# Residue replacements in a nanobody designed against human Protein yippee-like 1

The starting design is a 124-residue nanobody (VHH) modelled against human Protein yippee-like 1, which it meets with CDR2, CDR3 and part of its framework. The effects described are computational: structures and outcomes alike come from prediction, not from an assay.

Target sequence: MVKMTKSKTFQAYLPNCHRTYSCIHCRAHLANHDELISKSFQGSQGRAYLFNSVVNVGCGPAEERVLLTGLHAVADIYCENCKTTLGWKYEHAFESSQKYKEGKFIIELAHMIKDNGWE

Starting design: EVQLLESGGGEVQPGGSLRLSCAASGFTFSTYTMSWYRQAPGKQREWVSIIRSGGRTFYAESVKGRFTISRDNAKNTLYLQMSSLRAEDTAVYYCARGEPVSGGPAGSLIAKYWGQGTLVTVKP

Numbering is sequential along each chain rather than by an antibody scheme, and residues belong to the binder unless marked as the target's. In CDR3, G104, A106 and L109 make backbone-to-backbone hydrogen bonds with target S44, Q42 and V66, respectively. P105 rests against target L67 and W88, while S108 and I110 lie against target R65. In CDR2, I50 meets target V66, R52 hydrogen-bonds to the backbone of target L67, and F58 covers the target loop residues T69 and G70. From the framework, W47 contacts target L71 and K64 forms a salt bridge with target E95.

Step 1. With R52→L + G104→S, predicted binding worsens, and the starting design remains the working design. The variant cannot be placed reliably, so its contacts are unknown. Leucine cannot supply the side-chain hydrogen bond from R52 to target L67, and serine may constrain the backbone where G104 meets target S44. Either replacement could be responsible.

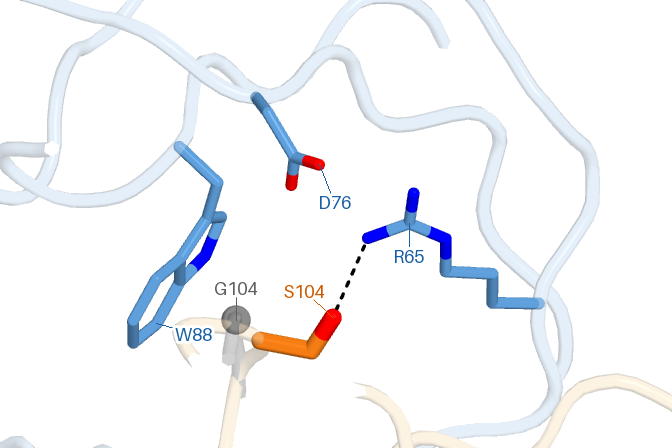
G104→S is shown with the old side chain in gray, the new one in orange, and target R65, D76 and W88 in blue. The close-ups each come from a single predicted structure, whose polar contacts are dashed; some don't hold up in repeat predictions, and the text doesn't count them.

Step 2. The computed effect of R52→T on binding is neutral, and the replacement is not kept. Arginine reaches the backbone of target L67 and lies against target L68, whereas the shorter threonine makes no consistent contact. Elsewhere, W47 gains contacts with target V66 and G70, and F58 loses the latter. The arginine appears dispensable in this setting.

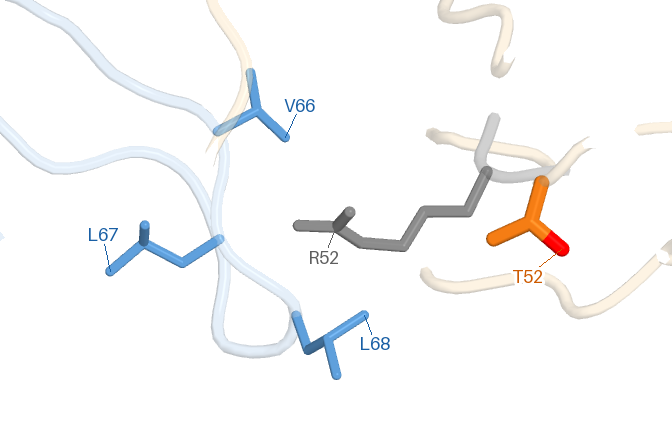
R52→T is shown with target V66, L67 and L68.

Step 3. The binder carrying F58→H roughly matches the working design in predicted binding, and F58 stays. Histidine covers target T69 and G70 as phenylalanine does and adds a hydrogen bond to the backbone of target L68, while I110 loses contact with target R65. Either flat ring seems to suit this loop, where glycine leaves the backbone accessible.

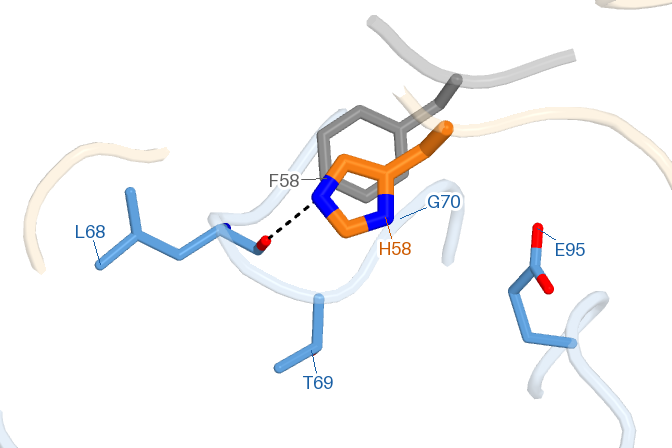
F58→H is shown with target L68, T69, G70 and E95.

Step 4. In the R56→W + G104→I + P105→F variant, the modelled hold on the target is weaker, and all three replacements are dropped. Beforehand, R56 only grazes target L68, while G104 and P105 fit against target S44, L67 and W88. No dependable arrangement emerges afterwards. Bulky residues may disrupt the turn that a glycine-proline pair favors, but no single replacement can be blamed.

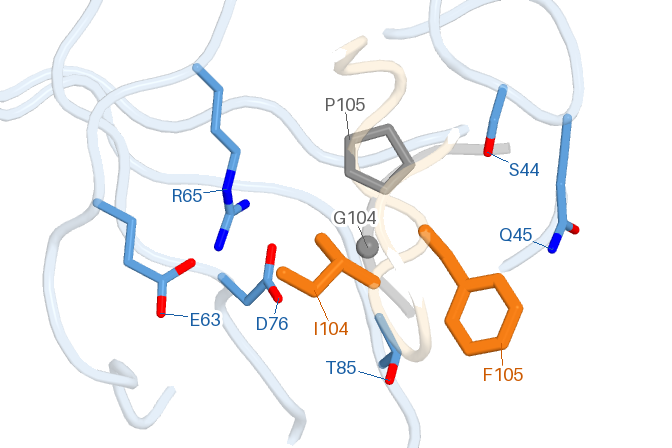
P105→F and G104→I are shown with target S44, Q45, E63, R65, D76 and T85, the old binder overlaid on the new pose.

Step 5. The P105→E + I110→Y change is predicted to hurt binding and is discarded. The original residues contact target L67 and W88 (P105) and target R65 (I110); the variant's placement is uncertain. A carboxylate would plausibly fit poorly on the nonpolar patch that proline occupies, although the larger tyrosine may also contribute.

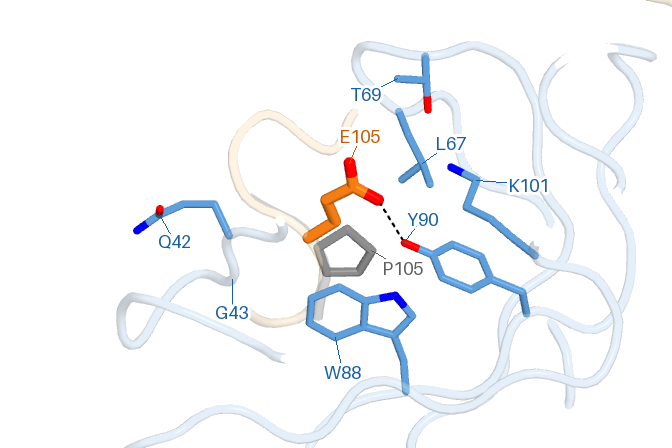
P105→E is shown with target Q42, G43, L67, T69, W88, Y90 and K101.

Step 6. Against the working design, V101→Y + L109→P is computed to bind more weakly and is not adopted. V101 only brushes target R65, but L109 pairs its backbone with the target strand at V66. The new contacts cannot be assigned. Proline lacks an amide hydrogen and generally disrupts strand pairing, a likely explanation that leaves the role of tyrosine open.

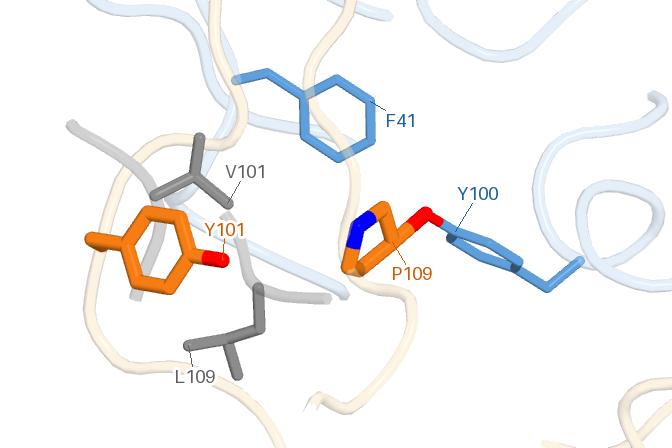
L109→P and V101→Y are shown with target F41 and Y100, the old binder overlaid on the new pose.

Step 7. With A106→R + L109→V, predicted binding improves, and both replacements enter the working design. R106 keeps the backbone bond to target Q42 and the contacts with target Q42 and G43, while V109 keeps both pairing and packing with target V66. S108 gains contact with target L67. Valine's preference for extended backbones may help, but the nearly unchanged contacts neither explain the gain nor apportion it.

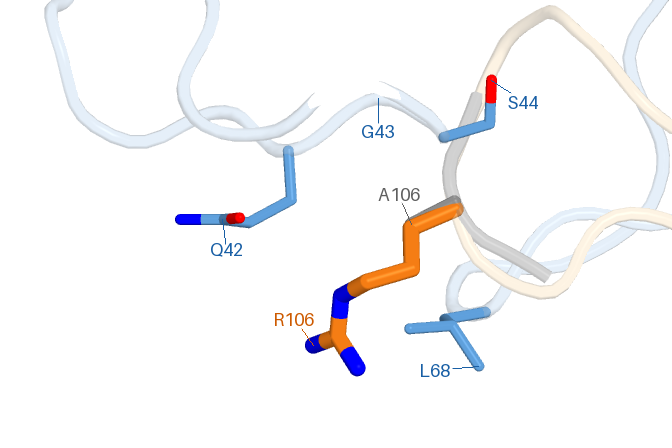
A106→R is shown with target Q42, G43, S44 and L68.

Step 8. The expected effect of G54→S on binding is neutral, so the working design is unchanged. Neither glycine nor serine consistently touches the target from this CDR2 position. Contacts shift elsewhere, with T33 reaching target V66, E61 bonding to target S96 and S108 leaving target L67, to no evident net benefit.

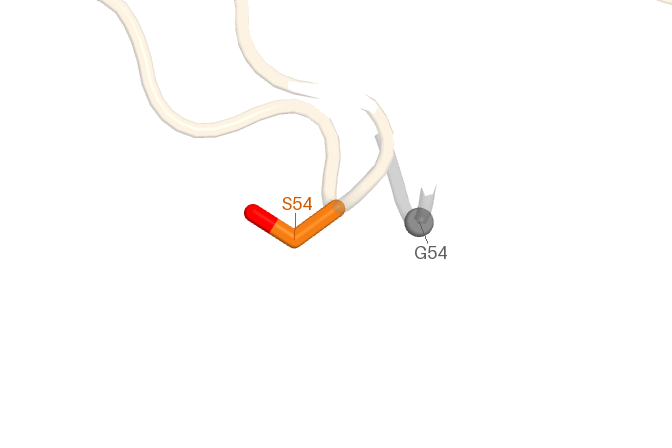
G54→S is shown, with no target residue near enough to draw.

Step 9. The binder carrying Y32→A + G54→S + G98→W far outperforms the working design in predicted binding, and all three replacements are carried forward. Positions 32, in CDR1, and 54 have no lasting target contact before or after. In CDR3, position 98 goes from having none to laying a tryptophan across target E64, R65, V66 and L71. New hydrogen bonds join Y37 to target E64, R56 to the backbone of target L68, and the G103 backbone to target R65, while the K64 salt bridge is lost. The broad indole ring, covering strand surface that glycine cannot reach, is the likeliest source of the gain, though it is not tested alone and Y32→A could act indirectly.

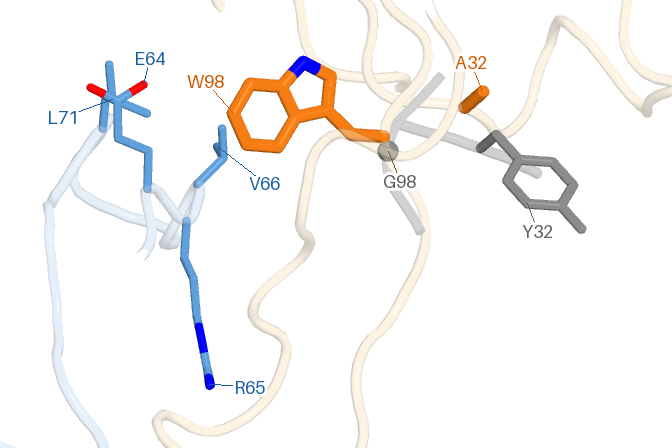
G98→W and Y32→A are shown with target E64, R65, V66 and L71.

Step 10. In the P105→M variant, the predicted hold on the target is far weaker, and proline is retained. Methionine still touches target W88 but leaves target L67 for target R65, V74, A75 and D76. The hydrogen bonds from R56 to target L68 and from G103 to target R65 disappear. Although methionine reaches more residues, it probably cannot shape the loop as the rigid proline ring does.

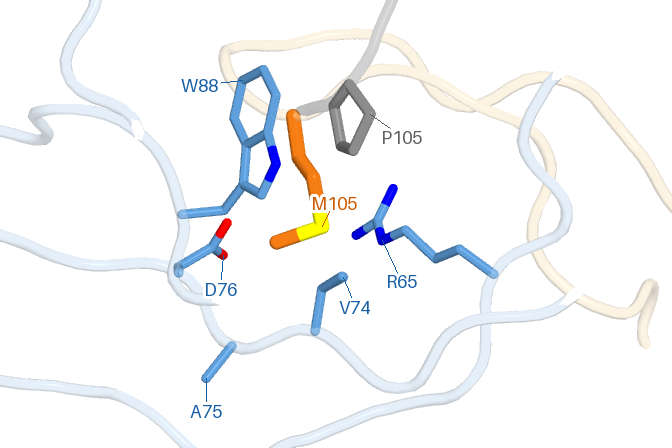
P105→M is shown with target R65, V74, A75, D76 and W88, the old binder overlaid on the new pose.

Step 11. The R106→T change is computed to hurt binding and is set aside. Threonine preserves the backbone pairing with target Q42 and adds hydrogen bonds to the backbones of target Q42 and G43, and the K64 salt bridge returns. However, packing against target G43 is lost, as is the bond from G103 to target R65. A side chain that branches next to the backbone may disturb the loop by more than the added bonds repay.

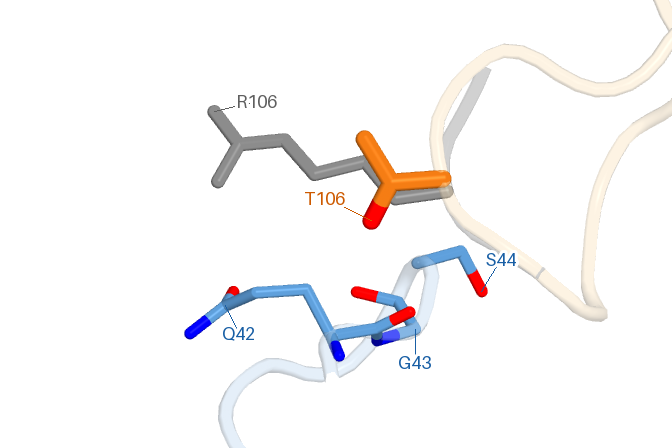
R106→T is shown with target Q42, G43 and S44.

Step 12. Against the working design, V109→E is predicted to bind more strongly and is adopted. Glutamate makes the same backbone bond and packing contact with target V66 as valine, and nothing changes elsewhere. The gain belongs to this replacement, but the contacts do not explain it, and no salt bridge to the new carboxylate appears.

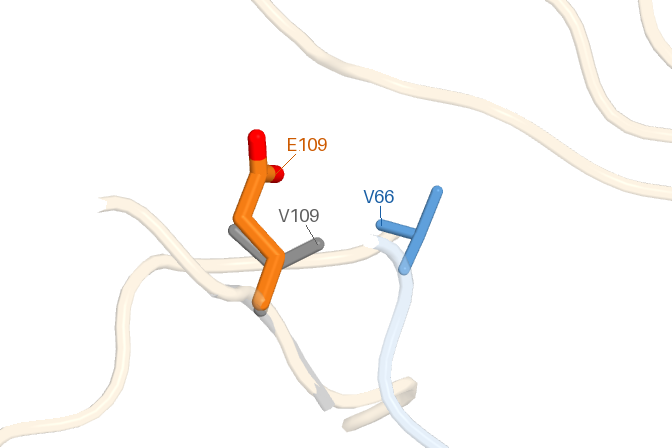
V109→E is shown with target V66.

Step 13. With G103→L + R106→A, predicted binding worsens sharply, and neither replacement is kept. In the working design, these positions bond through their backbones to target R65 and Q42, respectively; the variant has no trustworthy placement. Alanine at 106 supports that pairing in the starting design, so suspicion falls mainly on the loss of a small, flexible glycine at 103.

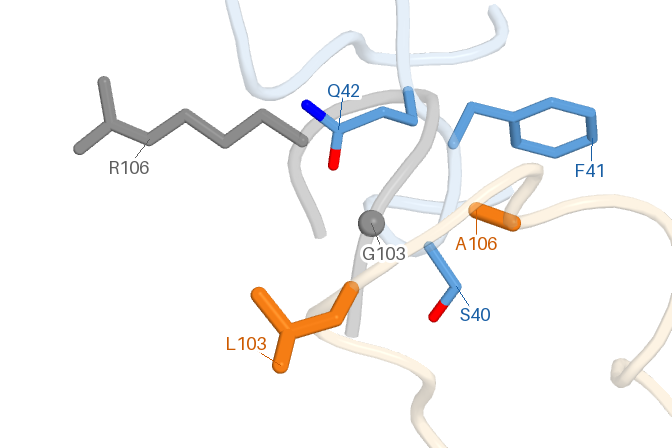
R106→A and G103→L are shown with target S40, F41 and Q42, the old binder overlaid on the new pose.

Step 14. The computed effect of R52→V + S108→W + I110→N is strongly unfavorable for binding, and the working design stands. Before the change, R52 bonds to the backbone of target L67, S108 bonds to and lies against target R65, and I110 skims target E63 and E64. The resulting complex is too uncertain to interpret. Tryptophan may crowd a site suited to a small hydroxyl group, but its effect cannot be separated from the others.

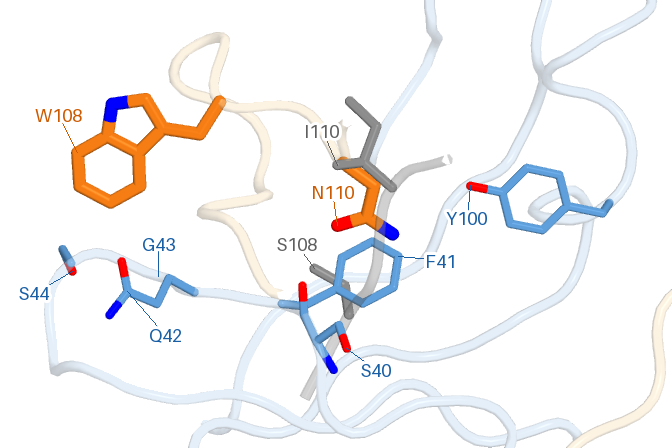
S108→W and I110→N are shown with target S40, F41, Q42, G43, S44 and Y100, the old binder overlaid on the new pose.

Step 15. The binder carrying F58→R + G104→D falls far short of the working design in predicted binding and is discarded. It gives up the ring lying on target T69, G70 and E95 and the glycine paired with target S44, and its position on the target is unresolved. The result fits a need for glycine at 104, as in steps 1 and 4, although that residue is never replaced alone.

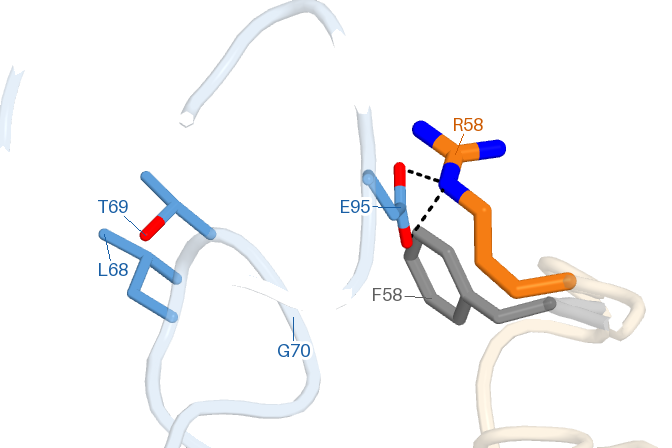
F58→R is shown with target L68, T69, G70 and E95.

Step 16. In the P105→V variant, the modelled hold on the target is much weaker, and proline again stays. The binder sits differently, with valine against target Q42 instead of target L67 and W88. Since valine is nonpolar and close to proline in size, the backbone constraint of the ring is probably what matters.

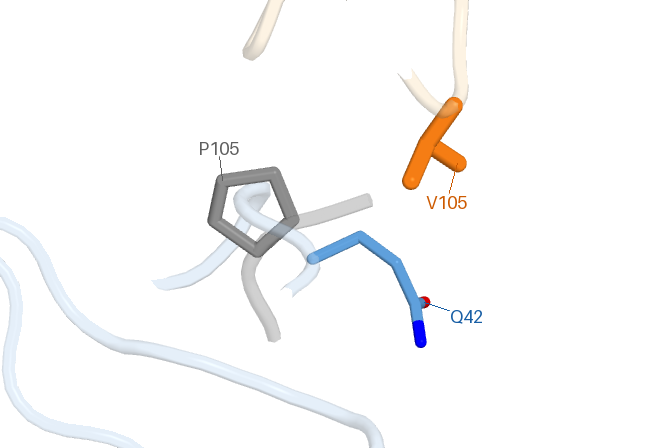
P105→V is shown with target Q42, the old binder overlaid on the new pose.

Step 17. The R106→S change is predicted to be neutral for binding, and arginine remains. Serine keeps the backbone bond to target Q42 and the packing with target Q42 and G43, although R56 loses its bond to target L68. Neither length nor positive charge seems necessary here, which is consistent with branching being the difficulty for threonine.

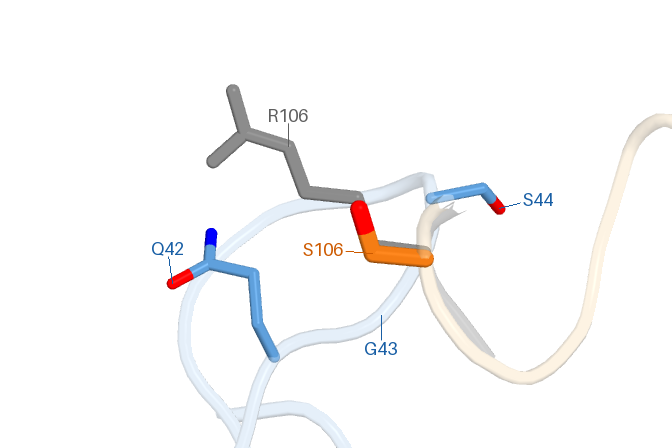
R106→S is shown with target Q42, G43 and S44.

Step 18. Against the working design, W98→D + E109→L is computed to bind far more weakly and is rejected. Tryptophan spans target R65, V66 and L71, whereas aspartate scarcely reaches target V66. Also lost are the bonds from Y37 to target E64 and from R52 to target L67, and the contact of I50 with target L71. Leucine keeps the interactions of glutamate with target V66, so the missing indole probably dominates, though step 12 shows that position 109 can matter without a visible change in contacts.

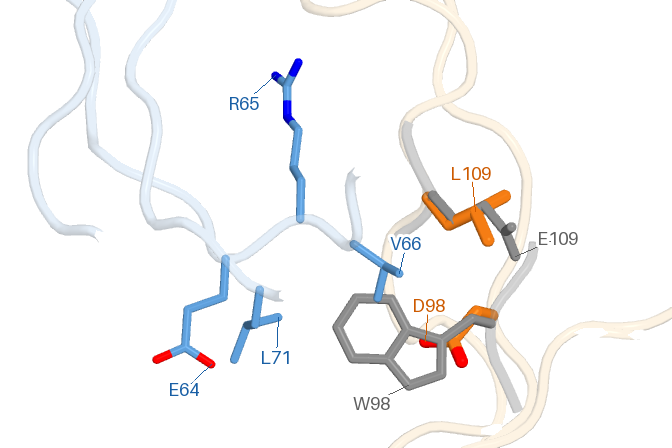
E109→L and W98→D are shown with target E64, R65, V66 and L71.

The best design overall is that of step 12, which differs from the start by Y32→A + G54→S + G98→W + A106→R + L109→E. It is predicted to bind far better than the starting design, and its interface is modelled with confidence.

Final design: EVQLLESGGGEVQPGGSLRLSCAASGFTFSTATMSWYRQAPGKQREWVSIIRSSGRTFYAESVKGRFTISRDNAKNTLYLQMSSLRAEDTAVYYCARWEPVSGGPRGSEIAKYWGQGTLVTVKP

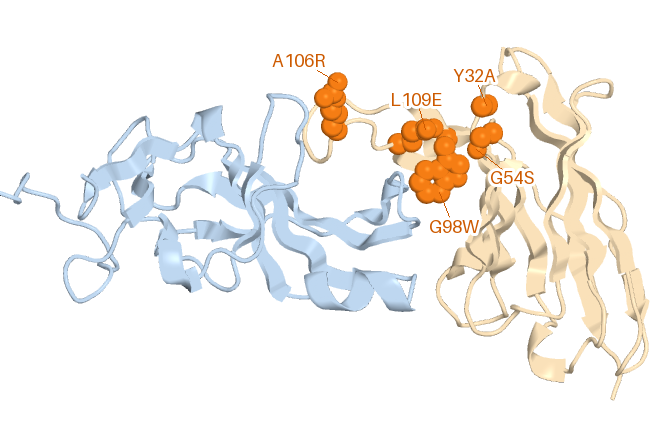
The whole final complex is shown with the target in pale blue, the binder in pale orange, and the side chains that differ from the start as orange spheres.

The predictions favor a binder that covers the target from E64 to L71 while pairing its CDR3 backbone with target Q42, S44 and V66. The preferred CDR3 has tryptophan at 98 over target R65, V66 and L71, and proline at 105 against target L67 and W88. Glycines at 103 and 104 and a small polar residue at 108 also appear favored, though, as for 98, the evidence comes from combined replacements. Position 106 accepts arginine or serine, and 109 prefers glutamate to valine. In support, W47 and I50 provide nonpolar packing, Y37 bonds to target E64, and a flat ring at 58 covers target T69 and G70. The predictions argue against replacing P105, even with another nonpolar residue, and against threonine at 106. Less certainly, they disfavor side chains at 103 and 104, bulk at 108, proline at 109 and a short acidic residue at 98.